Reshaping a nanobody against the bacterial protein SMC1_02305

How do you hold on to a surface that is partly greasy, partly charged and partly bare backbone? That is the problem posed by this site on the bacterial UPF0102 protein SMC1_02305, where a helix runs into a proline-containing loop and then a strand. Nonpolar side chains need a close fit, and any polar group we bury needs a partner to make up for lost water.

Here is the target: MRSCRLGGQHNRALGNAGEELAVRWLTDHGFRVVARNLRTSYGELDVVAEKNGHVHVVEVKTRSGIGYGSPLEAIDHRKQEHLRRSTMAALAAGVPGLTRPTRGIHIDAMSILMSDGAAPCIEFLEDVLA

And here is the starting nanobody: QVQLAETGGGLVQPGGARTLSCAASESLFNILVMGWYRQAPGKPRELVAEIYLAGRTNYGDSLKGRFTISRDNAANTVNLQMNNLAPEDTALYYCNAWTMRGNRALEYWGQGTQVTVSS

The two are predicted to dock like this:
Amino acid sequence: MRSCRLGGQHNRALGNAGEELAVRWLTDHGFRVVARNLRTSYGELDVVAEKNGHVHVVEVKTRSGIGYGSPLEAIDHRKQEHLRRSTMAALAAGVPGLTRPTRGIHIDAMSILMSDGAAPCIEFLEDVLA
Amino acid sequence: QVQLAETGGGLVQPGGARTLSCAASESLFNILVMGWYRQAPGKPRELVAEIYLAGRTNYGDSLKGRFTISRDNAANTVNLQMNNLAPEDTALYYCNAWTMRGNRALEYWGQGTQVTVSS
Repeated sequence: MRSCRLGGQHNRALGNAGEELAVRWLTDHGFRVVARNLRTSYGELDVVAEKNGHVHVVEVKTRSGIGYGSPLEAIDHRKQEHLRRSTMAALAAGVPGLTRPTRGIHIDAMSILMSDGAAPCIEFLEDVLA
Repeated sequence: QVQLAETGGGLVQPGGARTLSCAASESLFNILVMGWYRQAPGKPRELVAEIYLAGRTNYGDSLKGRFTISRDNAANTVNLQMNNLAPEDTALYYCNAWTMRGNRALEYWGQGTQVTVSS
């Protein structure tokens, strides 16, 4: 799912601004965000959310630039393995506020392209690690 | 056939103590959560205690000070230590486990073990 929003004048910071946009986008699309920047023994999870009893772990990539291709290209093998291990570690430790029983677990990707003077372009793809 | 086996139920006097134990079958993998629920006649089933694989615990609202849950991950067992038992604790106690198989969560229940606190 891809959407681009109009608005915003100058977006100079990429740090937490991208994750704030991700949380807002997810909330606007029916997800309940239960954790952000969740640290585990195997790595950090950007966003943990749930929708319809399913848990979604969302990897967020924020970029700025010119002439950029699709940001939802494959996550490299090393990052995929870290995401899987981190997700299992989080579930084994328990995520406060997460509904149980869960109906399923999804690892998703969100790309946010931020440009000066233009609205951010957000792409969201579910189940990127089959 | 039996994935969760409870032991330790029985009759106990008020003020007494009891330990319930639950062993998970070796056929269960990735047991993320084990715990205990209880159901008294005419009442809904309620959480008593649960423990995550990494050690986090949750207790039912009124039970936290008297009951202690522990888990042996090598043996795939969960224990519930119940102290200072009262007639209100009389119930059928069920072991519960959550596993992960791929991206699917699977829930298992034991057959239950009765704890009866004499009045």

Residues are numbered sequentially along each chain, not by an antibody scheme. Every structure and every effect on binding you will meet is computed, not measured. Each mutant is made from the best design so far, the parent, and compared with it. All replacements are in the binder.

When p.Ala54Ser is introduced into the parent, predicted binding declines sharply. The binder's Ala54, in CDR2, rests against target Ala93 and makes a backbone hydrogen bond with target Ala92, at the end of the helix. The mutant has no reliable bound arrangement. Serine adds only a hydroxyl, so we might infer that this spot has little room or no partner for one.

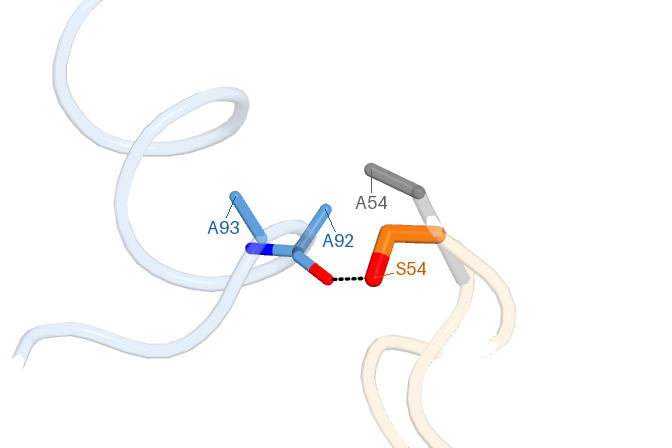
Here is p.Ala54Ser beside target Ala92 and Ala93, with the old side chain gray, the new one orange and target residues blue. Each close-up shows one of several predicted models, with close polar atoms joined by dashes; the text counts only contacts that most of the models share.

The predicted grip of the p.Ala54Asn + p.Arg56Gln mutant loosens greatly. Besides changing Ala54, we shorten and neutralize the CDR2 arginine that lies against target Pro96. The new contacts cannot be placed with confidence. An amide might suit position 54 no better than a hydroxyl, but we cannot separate the two replacements.

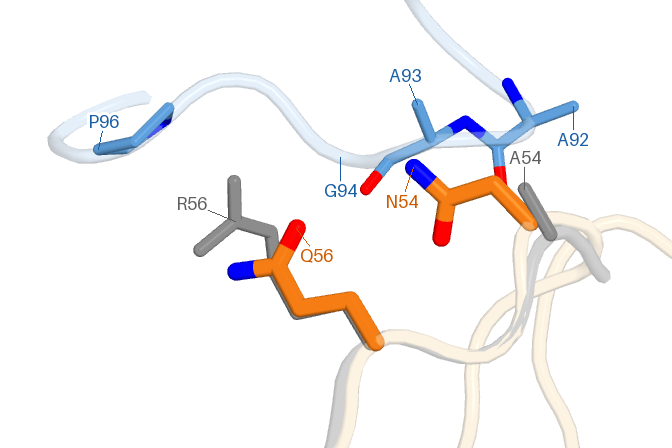
The p.Ala54Asn + p.Arg56Gln mutant is laid onto the parent's pose near target Ala92, Ala93, Gly94 and Pro96.

If we introduce p.Val33Arg + p.Leu53Ala, what we see is much looser predicted binding. In the parent, Val33 of CDR1 touches target Arg100, while Leu53 of CDR2 covers target Ala92 and bonds to its backbone. The mutant's placement is uncertain. We have put a positive charge near another and trimmed a nonpolar contact, and either could be costly.

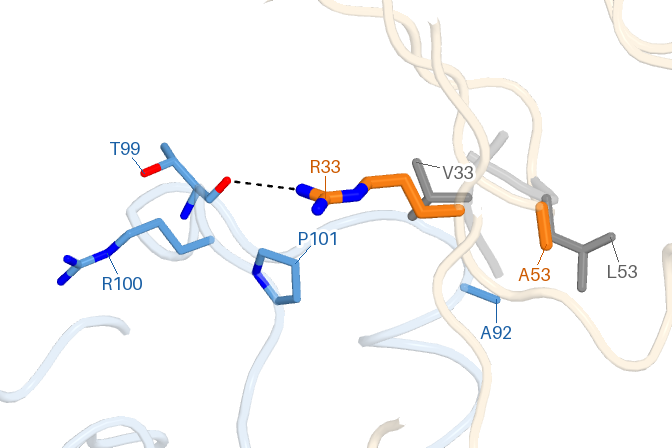
We see p.Val33Arg + p.Leu53Ala with target Ala92, Thr99, Arg100 and Pro101.

With p.Val33Asn + p.Arg56Trp, the modelled complex seems far more loosely bound. A polar amide replaces the valine against target Arg100, and a rigid indole replaces the flexible arginine against target Pro96. Aromatic rings often stack well on proline, but no dependable structure emerges to show that here, or to tell us which replacement matters.

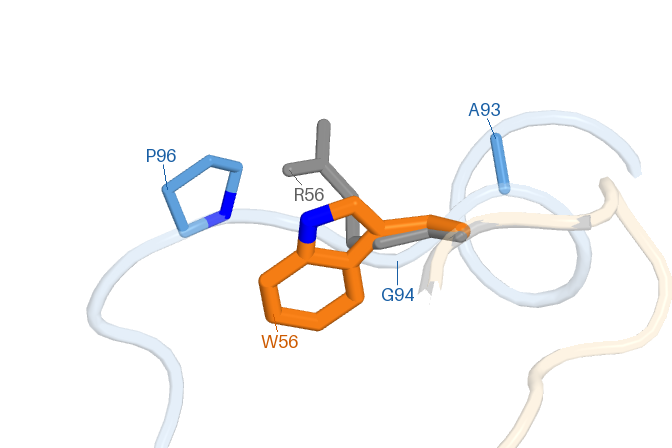
The p.Arg56Trp replacement is laid onto the parent's pose by target Ala93, Gly94 and Pro96.

When p.Val33Arg + p.Glu50Gln goes into the parent, predicted binding declines. The binder's Glu50, in CDR2, forms a salt bridge with target Arg100, whereas the neutral glutamine keeps no steady contact. The binder's new Arg33 gives up valine's contact with Arg100 and hydrogen-bonds to the backbone of target Thr99. That bond apparently does not repay what is lost.

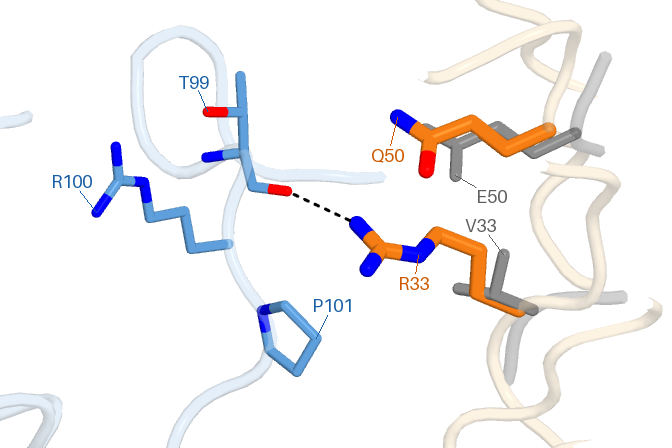
This view shows p.Val33Arg + p.Glu50Gln near target Thr99, Arg100 and Pro101.

The grip of the p.Tyr52Lys mutant is predicted to loosen a great deal. Tyr52, in CDR2, spreads its ring over target Ala92, Ala93 and Gly94 and hydrogen-bonds to target Arg100. With lysine, no convincing complex appears. Such small target residues leave a shallow surface, which a flat ring probably covers better than a thin, charged chain.

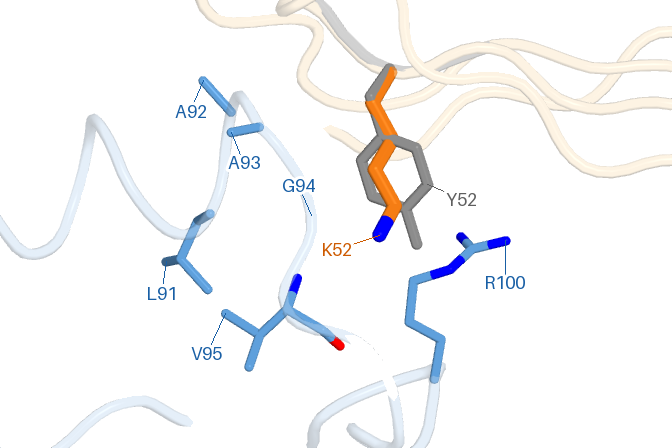
Here p.Tyr52Lys is laid onto the parent's pose beside target Leu91 through Val95 and Arg100.

If we introduce p.Tyr52Thr, we again expect much looser binding. Threonine keeps a hydroxyl and adds no charge, yet the binder's position is unresolved. It is probably too short to reproduce either tyrosine's cover of target Ala92 through Gly94 or its reach to target Arg100.

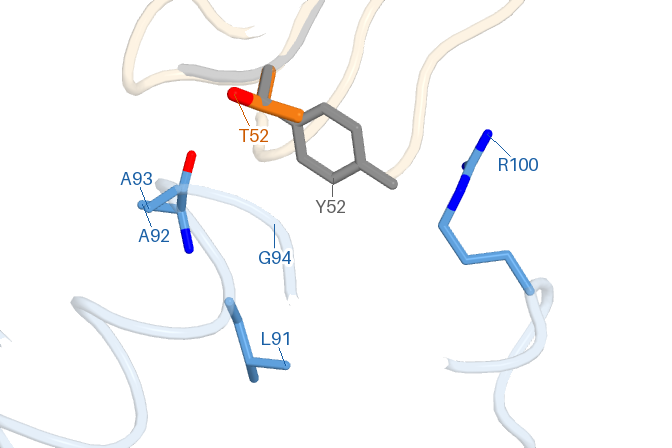
The parent's pose frames p.Tyr52Thr, with target Leu91 through Gly94 and Arg100.

With p.Tyr52Leu, the computed complex seems much more loosely bound. Leucine offers a sizeable nonpolar group to the helix end that tyrosine covers, but gives no trustworthy arrangement. So greasiness alone seems insufficient, and what is missing could be the flat ring, its hydroxyl or both.

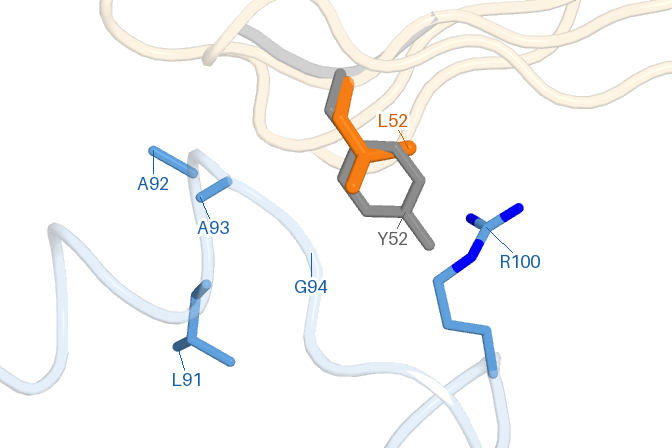
Overlaid on the parent's pose, p.Tyr52Leu appears with target Leu91 through Gly94 and Arg100.

When p.Arg56Tyr is introduced, predicted binding falls steeply. This time the arginine against target Pro96 changes alone, and that is enough to leave the docking in doubt. Its length, flexibility or charge may matter, though that modest contact does not explain so large a loss.

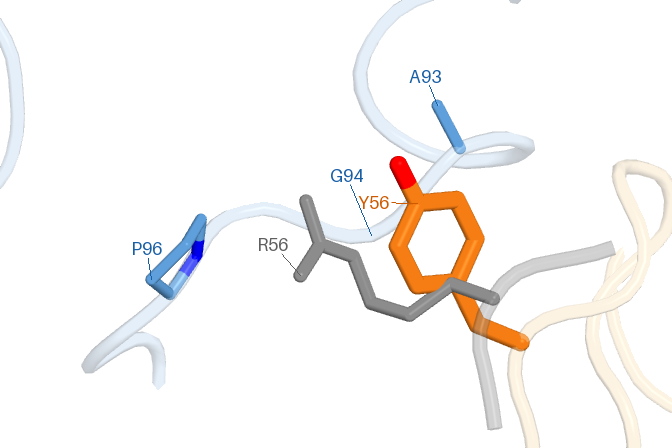
We see p.Arg56Tyr next to target Ala93, Gly94 and Pro96.

The modelled grip of the p.Val33Arg mutant loosens. Like valine, the new arginine touches target Arg100, but it brings a like charge close, so repulsion is a plausible cost. The loss is milder than with p.Val33Arg + p.Leu53Ala, which suggests that trimming Leu53 does harm of its own in that pair.

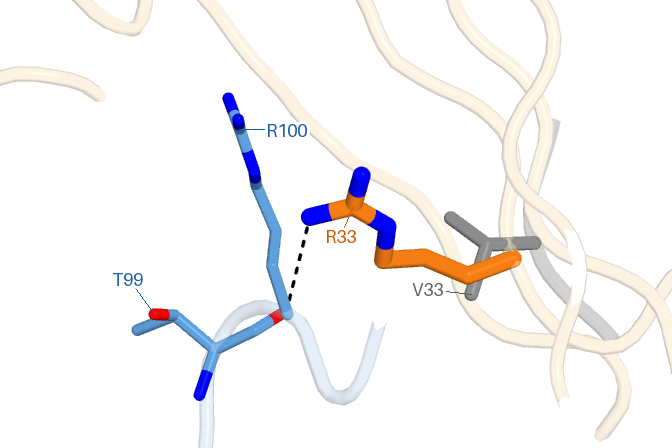
This is p.Val33Arg beside target Thr99 and Arg100.

If we introduce p.Tyr52Phe + p.Ala54Ser, the prediction is far looser binding. We move a hydroxyl, in effect, from the ring over target Ala92 through Gly94 to the residue against target Ala93, and the complex becomes uncertain. Since the serine alone produces a large loss, we learn little about phenylalanine.

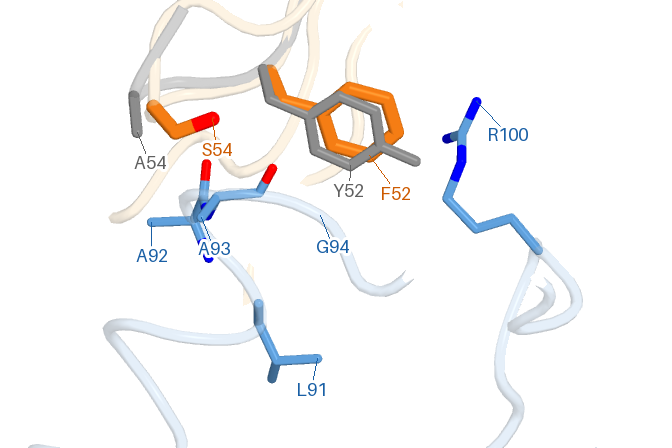
The p.Tyr52Phe + p.Ala54Ser mutant is laid onto the parent's pose by target Leu91 through Gly94 and Arg100.

With p.Glu50Gln + p.Arg56Leu, the predicted complex seems far less firmly bound. We remove the charge that pairs with target Arg100 and shorten the side chain on target Pro96, and no clear binding mode remains. Both mutants carrying Gln50 do worse, consistent with a useful salt bridge, although neither isolates it.

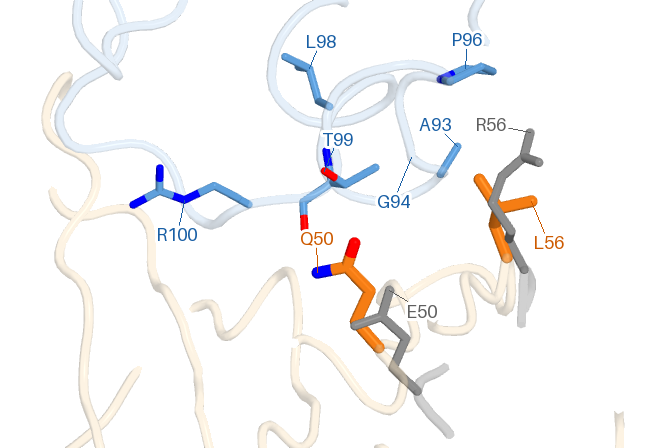
Here is p.Glu50Gln + p.Arg56Leu along the target loop, including Gly94, Pro96, Thr99 and Arg100.

When p.Tyr52Arg enters the parent, computed binding declines sharply. Arginine has a flat end, but it is charged and sits on a flexible stalk, in a position where tyrosine bonds to target Arg100. The new contacts are indeterminate. Lysine, threonine, leucine and arginine all lack an aromatic ring, which may be their shared shortcoming.

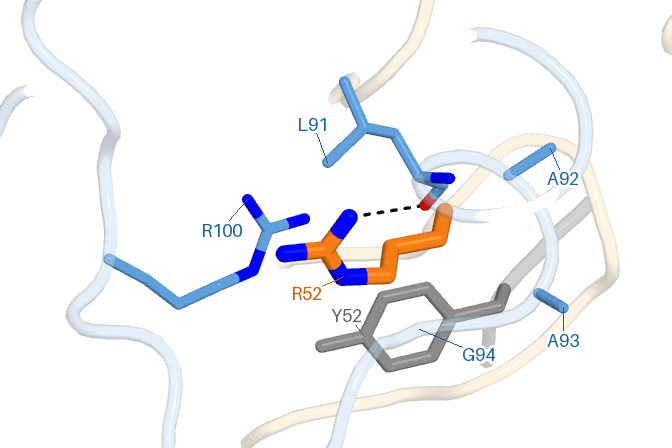
Set onto the parent's pose, p.Tyr52Arg is shown with target Leu91 through Gly94 and Arg100.

The grip of the p.Leu53Pro + p.Ala54Val mutant loosens markedly in the prediction. Both original residues make backbone hydrogen bonds with target Ala92, and the mutant yields no credible placement. Proline has no backbone NH to donate, and branched valine needs more room than alanine, so either might disturb this close approach.

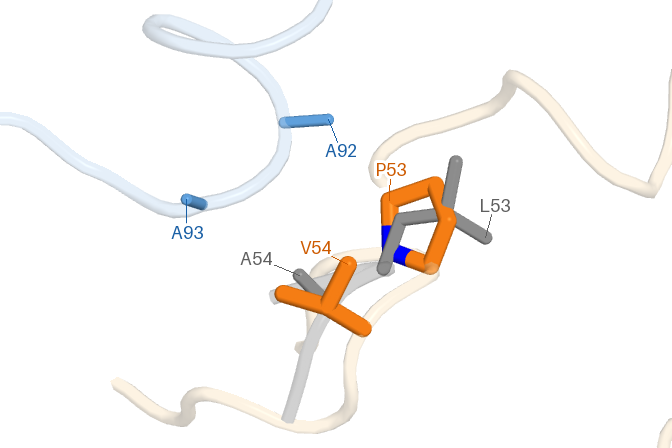
We see p.Leu53Pro + p.Ala54Val against target Ala92 and Ala93.

If we introduce p.Asn103Trp, what we see is tighter predicted binding. Asn103, in CDR3, offers only a backbone hydrogen bond to target Ile105. Tryptophan keeps it and lays its indole against target Arg84, Thr87 and Met88 on the helix and Ile105 and Ile107 on the strand. Covering this largely nonpolar patch probably explains the gain. Elsewhere, the binder's Tyr37 and Trp98 gain contacts with target Arg100, while its Ala105 leaves target Thr102. This mutant becomes the parent.

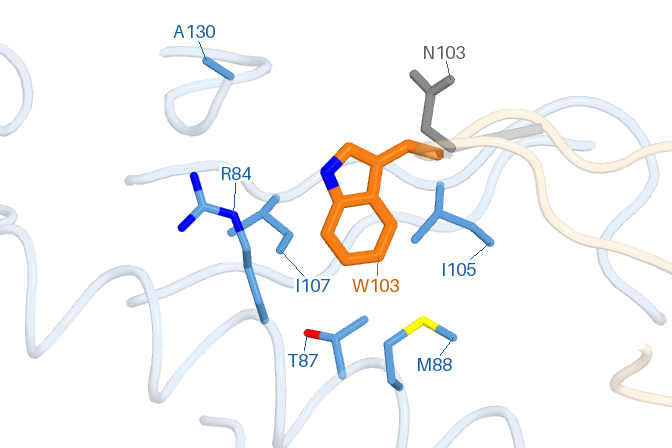
Here p.Asn103Trp is drawn with target Arg84, Thr87, Met88, Ile105 and Ile107.

With p.Val33Ile + p.Glu107Asp, the modelled complex seems more tightly bound. Isoleucine keeps valine's contact with target Arg100, without arginine's charge. In CDR3, Glu107 has no steady partner, but the shorter aspartate forms a salt bridge with that same Arg100. The binder's Met100 now reaches target Leu91, and its Ala105 regains target Thr102 and bonds backbone to backbone with target Arg103. Meanwhile, the binder's Leu32 lets go of target Ala92, and its Tyr37 of Arg100. The salt bridge is an attractive explanation, but the credit belongs to the pair, and we carry both forward.

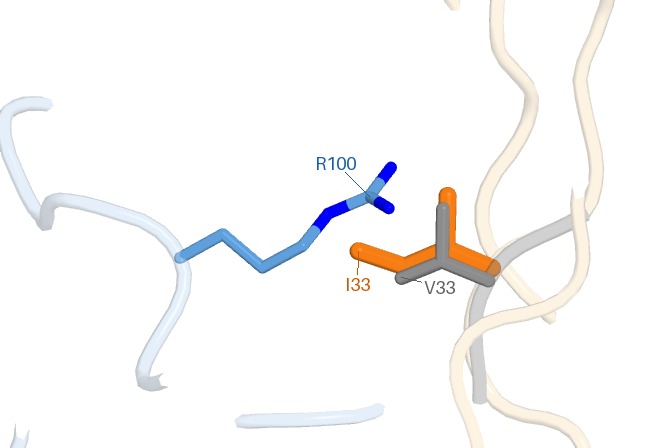
This view shows p.Val33Ile beside target Arg100.

When p.Tyr52Phe + p.Met100Ile is introduced into this parent, predicted binding improves. Phenylalanine covers target Ala92, Ala93 and Gly94 just as tyrosine does, and in this parent the tyrosine no longer bonds to target Arg100, so its hydroxyl may be dispensable. The CDR3 isoleucine keeps methionine's contacts with target Met88, Leu91 and Ile105. The binder's Leu32 returns to target Ala92, and its Ala105 adds target Pro101. With the replaced residues touching the same partners, the contacts do not tell us which one helps. Both stay in the parent.

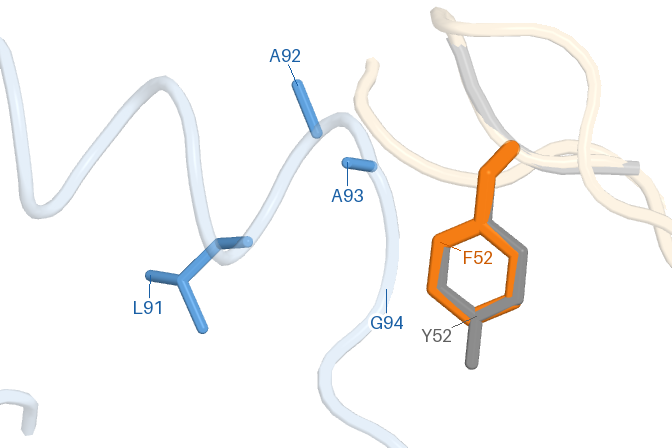
We see p.Tyr52Phe over target Leu91, Ala92, Ala93 and Gly94.

The predicted grip of the p.Trp98Gln mutant loosens greatly. Trp98, in CDR3, lies against target Arg100 and Pro101 and hydrogen-bonds to the proline's backbone. Glutamine keeps that bond and the arginine contact, but no longer nestles against the proline. The binder's Tyr37 regains its bond to Arg100, yet its Phe52, Arg56 and Ala105 lose contacts with target Ala92, Gly94 and Thr102, respectively. The broad indole thus seems to brace the wider interface, and we keep it.

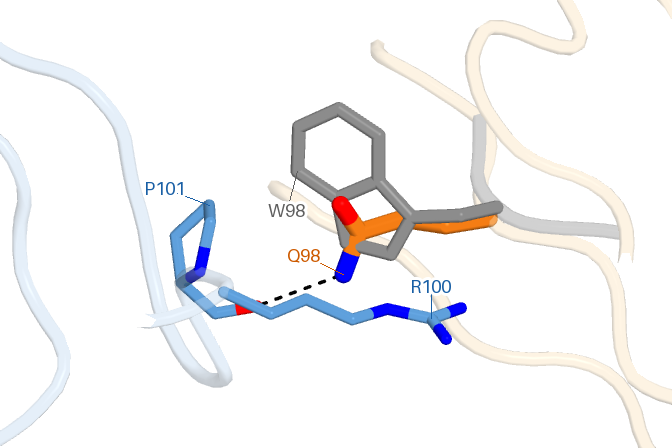
Here is p.Trp98Gln with target Arg100 and Pro101.

The best design overall is therefore p.Val33Ile + p.Tyr52Phe + p.Met100Ile + p.Asn103Trp + p.Glu107Asp. It is predicted to bind far better than the start, through a confidently modelled interface.

Its sequence is: QVQLAETGGGLVQPGGARTLSCAASESLFNILIMGWYRQAPGKPRELVAEIFLAGRTNYGDSLKGRFTISRDNAANTVNLQMNNLAPEDTALYYCNAWTIRGWRALDYWGQGTQVTVSS

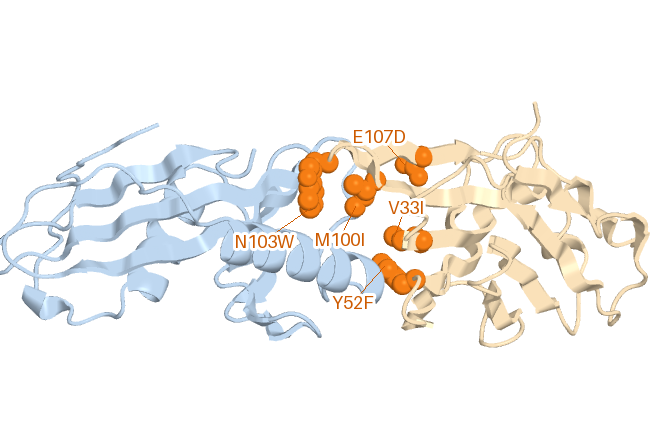
The whole final complex shows the target in pale blue, the binder in pale orange and the replaced side chains as orange spheres.

So what does this target want? Between its helix and strand, the predictions favor generous nonpolar cover: tryptophan at binder position 103, the one gain traced to a single replacement, and a hydrophobic residue such as isoleucine at 100. Backbone hydrogen bonds from binder positions 103 and 105 hold the neighboring target chain.

Around target Arg100, they favor the binder's acidic Glu50 and Asp107, a branched nonpolar residue at 33, and Trp98, which also covers target Pro101. At the helix end, they favor an aromatic ring at binder position 52, with Leu53 and little Ala54 bonded to the target backbone, and Arg56 left in place, where it ends up bonding to the backbone of target Gly94.

What the predictions discourage is positive charge at binder position 33, a nonaromatic residue at 52, even one added hydroxyl at 54, tyrosine at 56, and giving up the indole at 98. Neutralizing Glu50 or altering Leu53 also looks risky, though we see those changes only in combination.